# Designing a nanobody against a STAS/SEC14 domain-containing protein

The target is a STAS/SEC14 domain-containing protein from Alteromonadales: MKQHGSYQLELRDRTIIVRFTAAWNRETAESMCRDFLELAQTLAAKPWACLVDLRDWGLGGPEVMEPIFEVNHWCAANNQQFEAVVCSKQLQQFFIQQLHTALPNTESRFFETEAEALDWLNDKGFC

The starting nanobody, numbered sequentially rather than by an antibody scheme, is: QVQLVESGGGLVQPRGSLRLSCAASGFISSINFISWYRQAPGKEREMVSTIFIVLDITNYSDSVKGRFTISRDNAKNTVYLHMNSLKPEDTAVYYCNAWRGGESPWGQGTQVTVSS

Structure prediction before any mutation:
Amino acid sequence: MKQHGSYQLELRDRTIIVRFTAAWNRETAESMCRDFLELAQTLAAKPWACLVDLRDWGLGGPEVMEPIFEVNHWCAANNQQFEAVVCSKQLQQFFIQQLHTALPNTESRFFETEAEALDWLNDKGFC
Amino acid sequence: QVQLVESGGGLVQPRGSLRLSCAASGFISSINFISWYRQAPGKEREMVSTIFIVLDITNYSDSVKGRFTISRDNAKNTVYLHMNSLKPEDTAVYYCNAWRGGESPWGQGTQVTVSS
């Protein structure tokens, strides 16, 4: 019922930047998914990109994956072309790689720093 | 494997109403959103409305907001598109689609014609 952990969303031109913080429960994942879709729906008609910052993320249980997986399927159907993931731990990377199975046509890449991720997205024509 | 069959199209006068149905013959519980799309002659297929099953929310394109409503009846395994205040520019073939893992096949759709 109560959210555990938090997130922050920012829209820069046609790139959504989302930052995950602390360990999540399902309620936090669902709240993030609703807010994310509200932004992403404004971009859906044309190519867009996402940066996901996991460096402060404490993961979550399997129940966190279901709503995110649903959103990833929607993103794949609605013109998300790139996803840059900033992470500091292999378990964070493994968790997100499972979710990326819903994004078969989205080019995704992992980075240790936000600066590297932004440079890569900038080279692709996004913020 | 989910199979979706559209029905309920027809000829209607402007400002009229119509309800489209999208009946599913099977349902995968892991991930589902269901969308209505339409394609008018000479135009590309465009999204009309989506219902997110896990999140339990709906969305609409700007062109139909306030006029169309998407809903579901889980007992009948059916998704509906309630279309009100219809306009000639709503004339199109309407398709429903359940997105899964990169693509879903498109059916024949159901024709909606709003007389001018």
């Amino acid at each position: 019922m109560k959210q555990h952990g938090s997130y922050q969303l920012e829209l820069r031109d046609r790139t959504i930047i989302v930052r995950f913080t602390a360990a999540w429960n399902r309620e936090t994942a669902e709240s993030m998914c609703r807010d994310f879709l509200e932004l992403a729906q404004t971009l859906a008609a044309k190519p867009w990109a996402c940066l996901v910052d996991l460096r402060d993320w404490g993961l979550g249980g399997p129940e966190v994956m279901e709503p995110i997986f649903e959103v990833n399927h929607w993103c794949a159907a609605n013109n998300q072309q790139f996803e840059a993931v900033v992470c500091s731990k292999q378990l964070q990377q493994f968790f997100i790689q499972q979710l990326h199975t819903a994004l078969p046509n989205t080019e995704s890449r992992f980075f240790e720093t936000e600066a590297e991720a932004l440079d890569w997205l900038n080279d692709k024509g996004f913020c | 494997q989910v199979q979706l069959v559209e029905s309920g199209g027809g000829l209607v006068q402007p400002r009229g109403s119509l309800r489209l149905s999208c009946a599913a013959s099977g349902f995968i519980s892991s991930i589902n959103f269901i969308s209505w799309y339409r394609q008018a002659p000479g135009k590309e297929r465009e999204m009309v409305s989506t219902i997110f099953i896990v999140l339990d929310i709906t969305n609409y394109s700007d062109s139909v907001k306030g006029r169309f409503t998407i809903s579901r009846d889980n007992a009948k395994n059916t998704v509906y598109l309630h279309m009100n205040s219809l306009k000639p520019e709503d004339t199109a073939v309407y398709y429903c689609n359940a997105w899964r893992g990169g693509e879903s096949p498109w059916g024949q759709g159901t024709q909606v014609t709003v007389s001018s």

All structures here are predicted, and each effect on binding is a computational judgment of the modelled interface, not a measurement.

1. The replacement T50N swaps a threonine in the binder's CDR2 for asparagine. The threonine only grazes the target's W74. The mutant ranks about level with the starting design, which remains the running best. Asparagine grazes W74 too, so one small polar residue seems to serve as well as another here. Elsewhere, binder N32 settles against target E70, while binder I57 and N59 lose touch with target R34 and Q41, respectively.

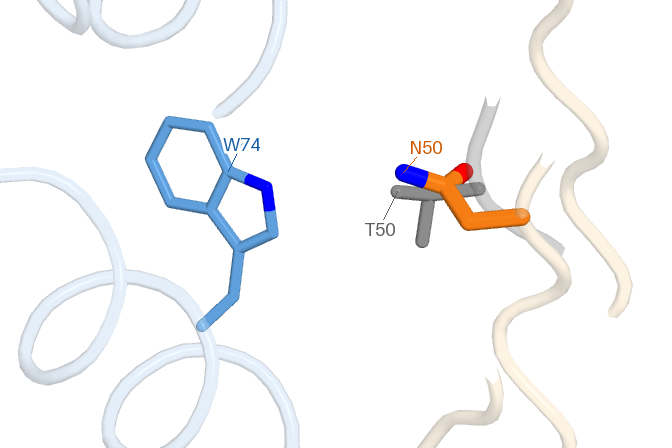
T50N beside target W74, with the old side chain in gray, the new one in orange and the target in blue. Only one of the repeated predictions is pictured each time, with dashes for its possible hydrogen bonds; the text goes by what most predictions agree on, which may be fewer bonds.

2. N59D puts a negative charge on a CDR2 residue that rests against the target's Q41. It is expected to hurt binding badly and is dropped. No reliable binding pose emerges, so there are no new contacts to inspect. Aspartate is nearly the same shape as asparagine, which points to the charge, or the loss of the amide's hydrogen bond donor, as the likely problem.

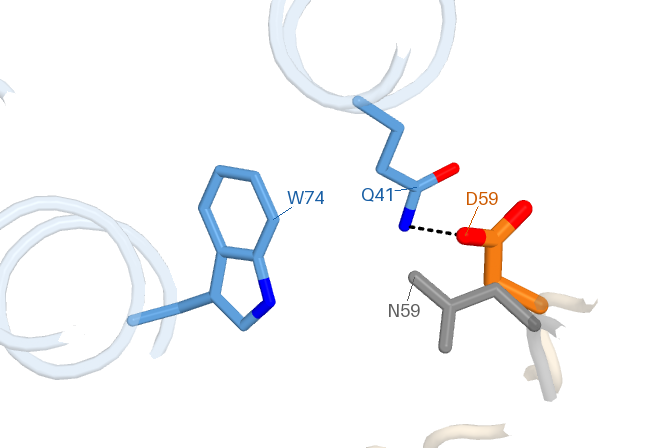
N59D with target residues Q41 and W74.

3. V54F places an aromatic ring in CDR2, where the valine touches the target's E66, P67 and E70 and hydrogen bonds to E70 through its backbone. This mutant ranks lower than the running best. Its position on the target is uncertain, but a plausible reading is that phenylalanine needs more room than there is where the loop meets the helix.

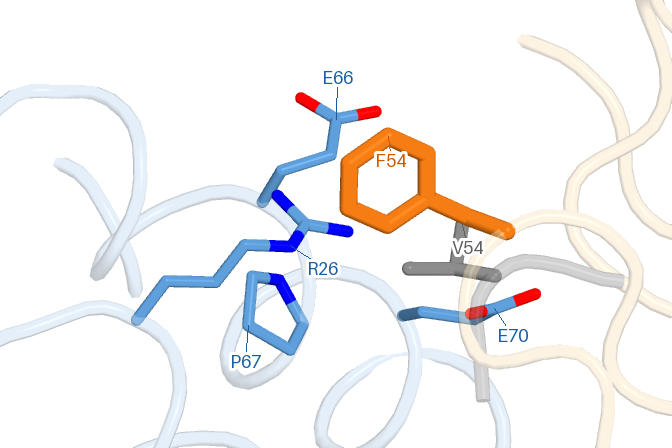
V54F with target residues R26, E66, P67 and E70.

4. V54W exchanges the same valine, lying against target E66, P67 and E70, for tryptophan. The ranking falls steeply, and valine stays. The prediction cannot place this binder with confidence. Since the larger ring system fares worse than phenylalanine, crowding is a reasonable inference: bulk here may keep the backbone from reaching E70.

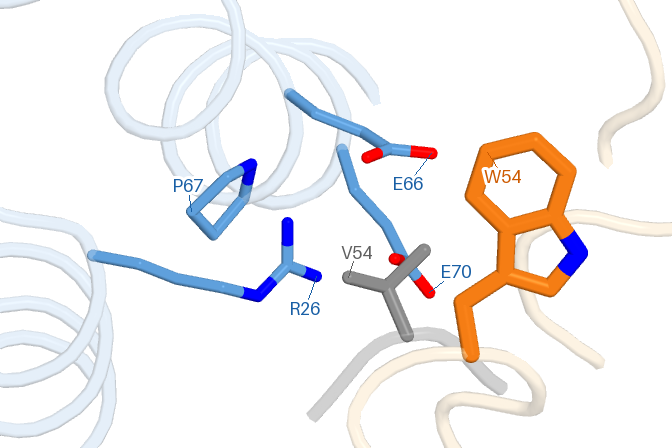
V54W with target residues R26, E66, P67 and E70.

5. In CDR1, I31M trades a branched side chain for a longer, more flexible one. The isoleucine makes only glancing contact with the target's E66 and E70. Predicted binding is essentially unchanged, and the replacement is not kept. Methionine finds no consistent partner on the target, suggesting that this position is too peripheral to matter much.

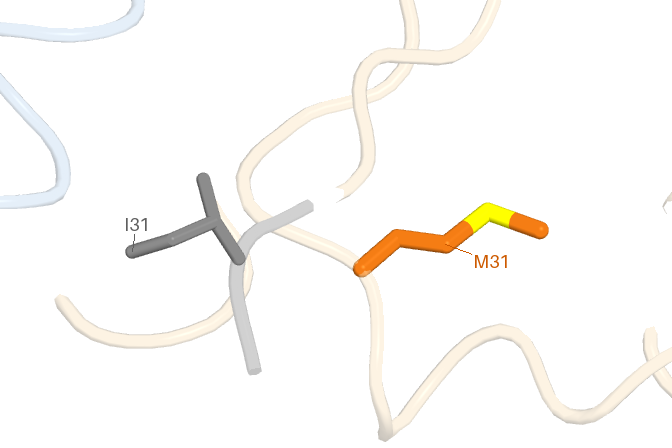
I31M, with the old binder laid onto the new pose and no target residue near enough to draw.

6. I53F replaces a CDR2 isoleucine whose link to the target is a hydrogen bond from its backbone to E70. The mutant ranks higher and becomes the running best, so F53 is carried forward. Phenylalanine keeps that bond and adds no packing of its own against the target, leaving the gain unexplained by its contacts. The ring may help the loop hold a suitable shape.

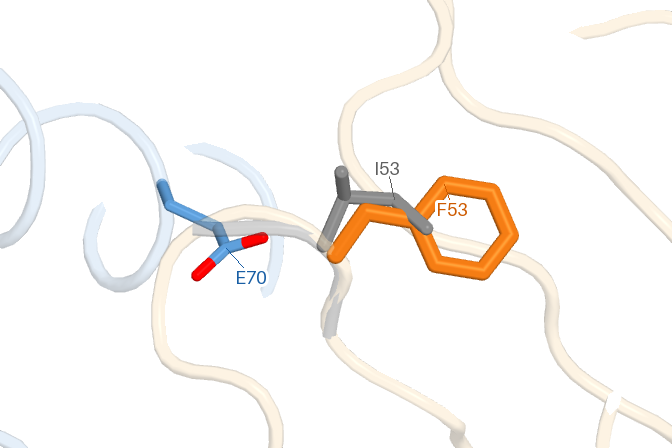
I53F with target residue E70.

7. On the I53F background, N32H introduces histidine in CDR1, where asparagine brushes the target's E70 and H73. The ranking hardly moves, and the running best keeps N32. The histidine does lie against target F69, a natural partner for a flat ring. Apparently an added contact at this position need not improve the interface as a whole.

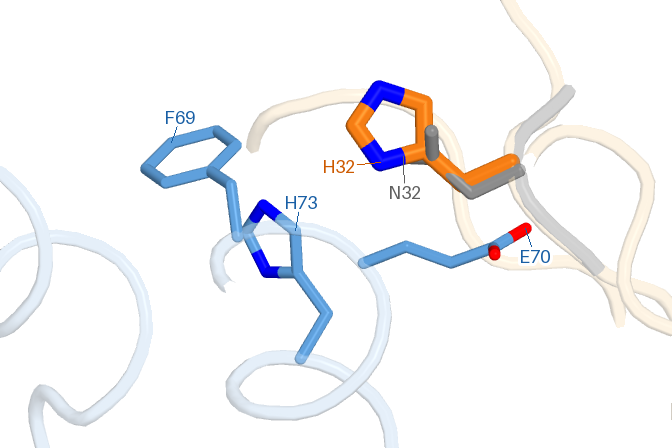
N32H with target residues F69, E70 and H73.

8. F33W enlarges a CDR1 aromatic residue that sits against the target's H73 and W74. A large loss of binding is expected, so F33 is retained. The mutant has no dependable pose. Phenylalanine probably fits closely beside the two target rings, in a space that cannot readily take tryptophan's wider indole.

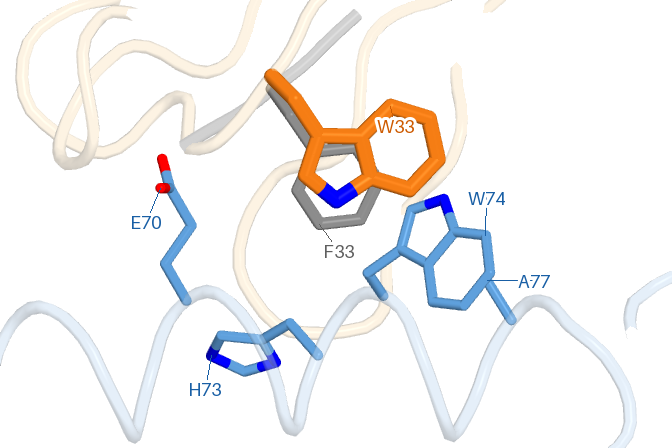
F33W with target residues E70, H73, W74 and A77.

9. N59D is now made in the binder carrying F53, where the asparagine still contacts target Q41. It ranks far lower than the running best, again without a trustworthy pose. Seeing this in both backgrounds strengthens the case for a neutral residue. A carboxylate is costly to pull out of water, and it may find nothing here to compensate.

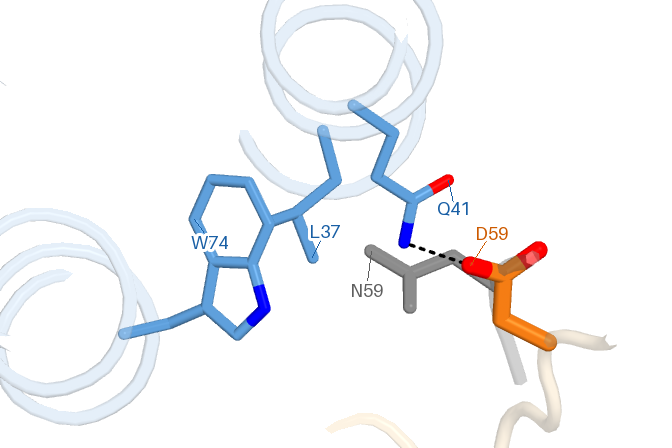
N59D with target residues L37, Q41 and W74.

10. L55Y changes a CDR2 leucine that nestles among the target's E30, C33 and P67, while its backbone hydrogen bonds to target R34 and E70. The replacement is expected to hurt considerably and is discarded. No convincing complex is predicted. The leucine reaches between two helical stretches of the target, where a long, rigid tyrosine with a polar tip may not fit.

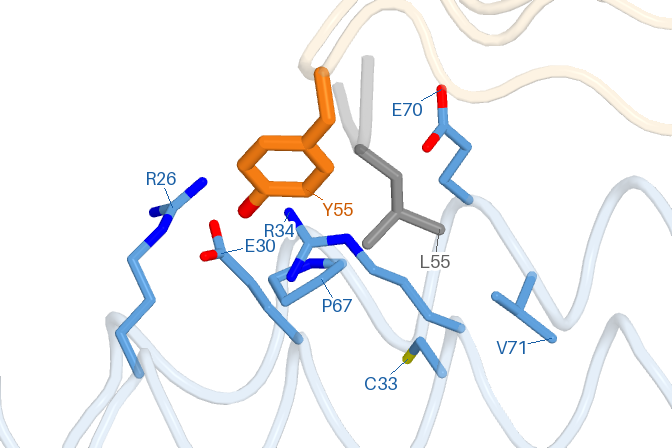
The L55Y mutant laid onto the earlier design's pose, with target R26, E30, C33, R34, P67, E70 and V71.

11. F52L keeps a CDR2 position hydrophobic but makes it aliphatic. The phenylalanine lies against the target's L37, E70 and W74. This mutant lands far below the running best. Leucine holds on to E70 alone, binder T50 loses its packing and hydrogen bond with target W74, and binder Y37 loses its hydrogen bond to target N78. New contacts from binder N32 to target H73 and from binder W99 to target A77 do not make up for it. The ring appears to help seat the surrounding interface.

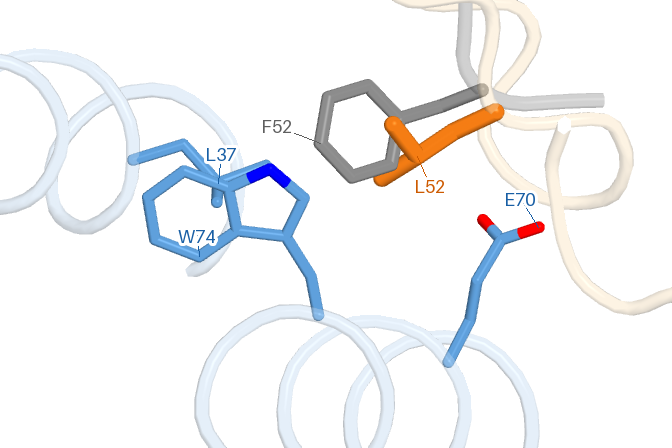
F52L with target residues L37, E70 and W74.

12. F52I puts isoleucine in place of that same ring between target L37, E70 and W74. It ranks much lower and is not kept. This time the prediction does not settle on a pose. Isoleucine, like leucine, lacks the reach and flat face of phenylalanine, so hydrophobicity alone seems insufficient here.

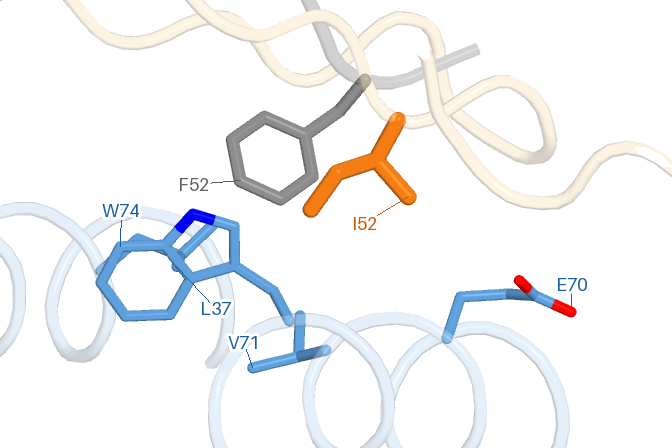
F52I with target residues L37, E70, V71 and W74.

13. With F52W, the phenylalanine touching target L37, E70 and W74 becomes a larger aromatic residue. Predicted binding suffers heavily, leaving the running best unchanged. There is no reliable structure to read contacts from. Taken with the aliphatic replacements, the result suggests that the site suits a single aromatic ring and that a fused pair is too broad.

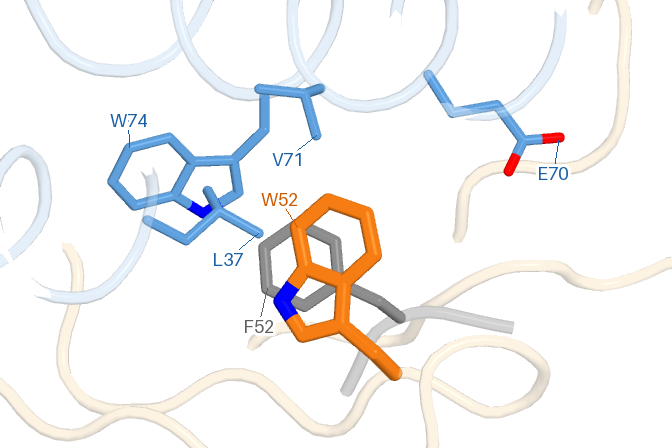
F52W with target residues L37, E70, V71 and W74.

14. L55F substitutes phenylalanine for the leucine that contacts target E30, C33 and P67 and bonds through its backbone to R34 and E70. The mutant ranks lower, so leucine stays. The ring rests on P67 and E70, but the backbone hydrogen bonds at position 55 disappear, along with those from binder F53 and V54 to E70. Binder N32 now touches and hydrogen bonds to E70, and a backbone bond to target Q41 passes from binder Y60 to D62. The ring probably pushes the loop out of position, even without tyrosine's hydroxyl.

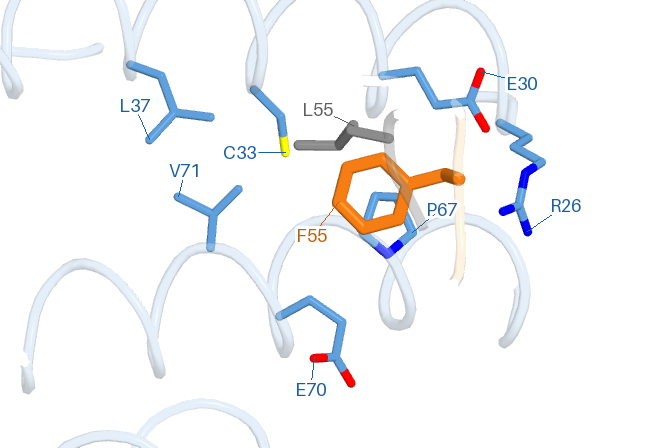
L55F with target residues E30, R26, C33, L37, P67, E70 and V71.

15. L55W brings tryptophan to the leucine's place among target E30, C33 and P67. It is expected to hurt binding severely and is set aside. The binder can no longer be placed with any certainty. Tyrosine, phenylalanine and tryptophan all fall short of leucine, consistent with a recess that takes a compact aliphatic side chain more easily than a ring.

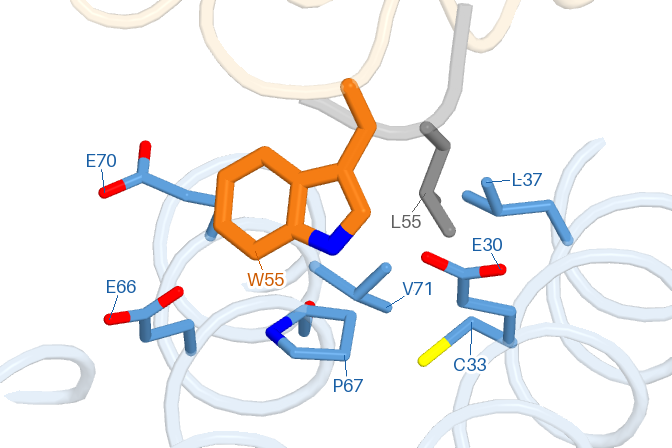
L55W with target residues E30, C33, L37, E66, P67, E70 and V71.

16. F52Y adds a hydroxyl to the ring that contacts target L37, E70 and W74. The mutant ranks higher, making F52Y+I53F the running best. Tyrosine lies against target E70, H73 and W74, and hydrogen bonds to H73 and to the backbone of W74. The pose shifts as well: binder T50, L55 and N59 gain packing against target H73, R34 and W74, respectively. In exchange, binder F33 leaves W74, and the hydrogen bonds from binder Y37 to target N78 and from binder T50 to W74 are lost. Tyrosine likely works by preserving the single ring while adding a polar anchor, though the rearrangement may also contribute.

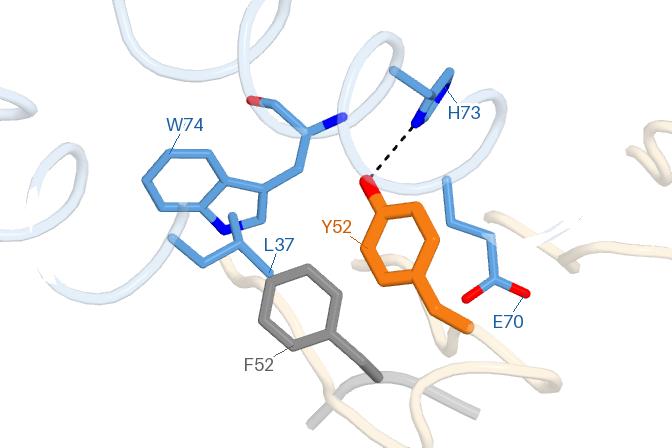
F52Y with target residues L37, E70, H73 and W74.

17. T50H replaces a threonine that, in the shifted pose, sits against the target's H73. The mutant ranks far lower than F52Y+I53F and is dropped. Histidine touches H73 just as threonine does, so the contacts do not account for the decline. One possibility is that a ring is awkward to accommodate where binder Y52 already engages the same target residue.

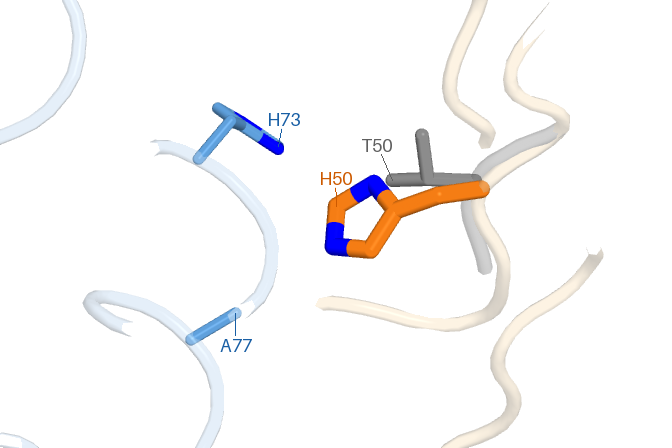
T50H with target residues H73 and A77.

18. T50Y puts tyrosine in place of the same threonine next to target H73. This is expected to hurt a great deal, and T50 remains. No pose is predicted with confidence. Asparagine is tolerated here, albeit in the starting background, while both ring-bearing replacements fare poorly, which suggests a limit on size.

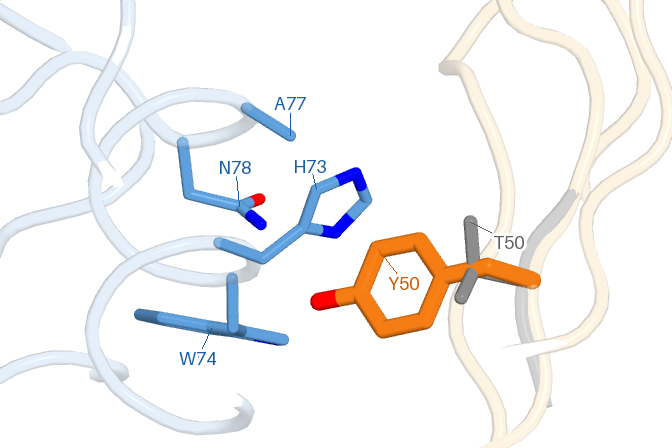
The T50Y mutant laid onto the earlier design's pose, with target H73, W74, A77 and N78.

The best design overall is F52Y+I53F, which ranks far higher than the start and has a confidently predicted interface: QVQLVESGGGLVQPRGSLRLSCAASGFISSINFISWYRQAPGKEREMVSTIYFVLDITNYSDSVKGRFTISRDNAKNTVYLHMNSLKPEDTAVYYCNAWRGGESPWGQGTQVTVSS

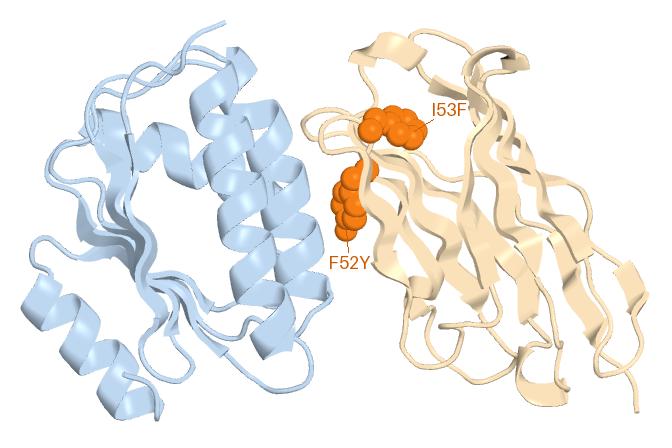
The whole final complex, with the target in pale blue, the binder in pale orange and the side chains that differ from the start as orange spheres.

Against this target, the predictions favor a binder that lays CDR2 closely along the helices. The target's E70 is central, taking hydrogen bonds from the backbone of binder residues 53, 54 and 55, while the backbone of 55 also bonds to target R34. Compact aliphatic side chains suit this stretch, with binder V54 against target P67 and E70, and binder L55 against target C33, R34 and P67. Phenylalanine is preferred to isoleucine at 53, for reasons its contacts do not reveal. Position 52 calls for a single aromatic ring, best of all tyrosine, which both packs and hydrogen bonds at target H73 and W74.

Around that core, the predictions favor phenylalanine at binder position 33, against target E70 and H73, and a small residue such as threonine at 50. Position 59 does better as neutral asparagine, which in the final model touches target W74 and hydrogen bonds to N78. In CDR3, binder W99 contacts target F69 and A102, though no replacement tests its importance. The changes to avoid in the binder are rings at 50, 54 or 55, tryptophan at 33 or 52, leucine or isoleucine at 52, and aspartate at 59.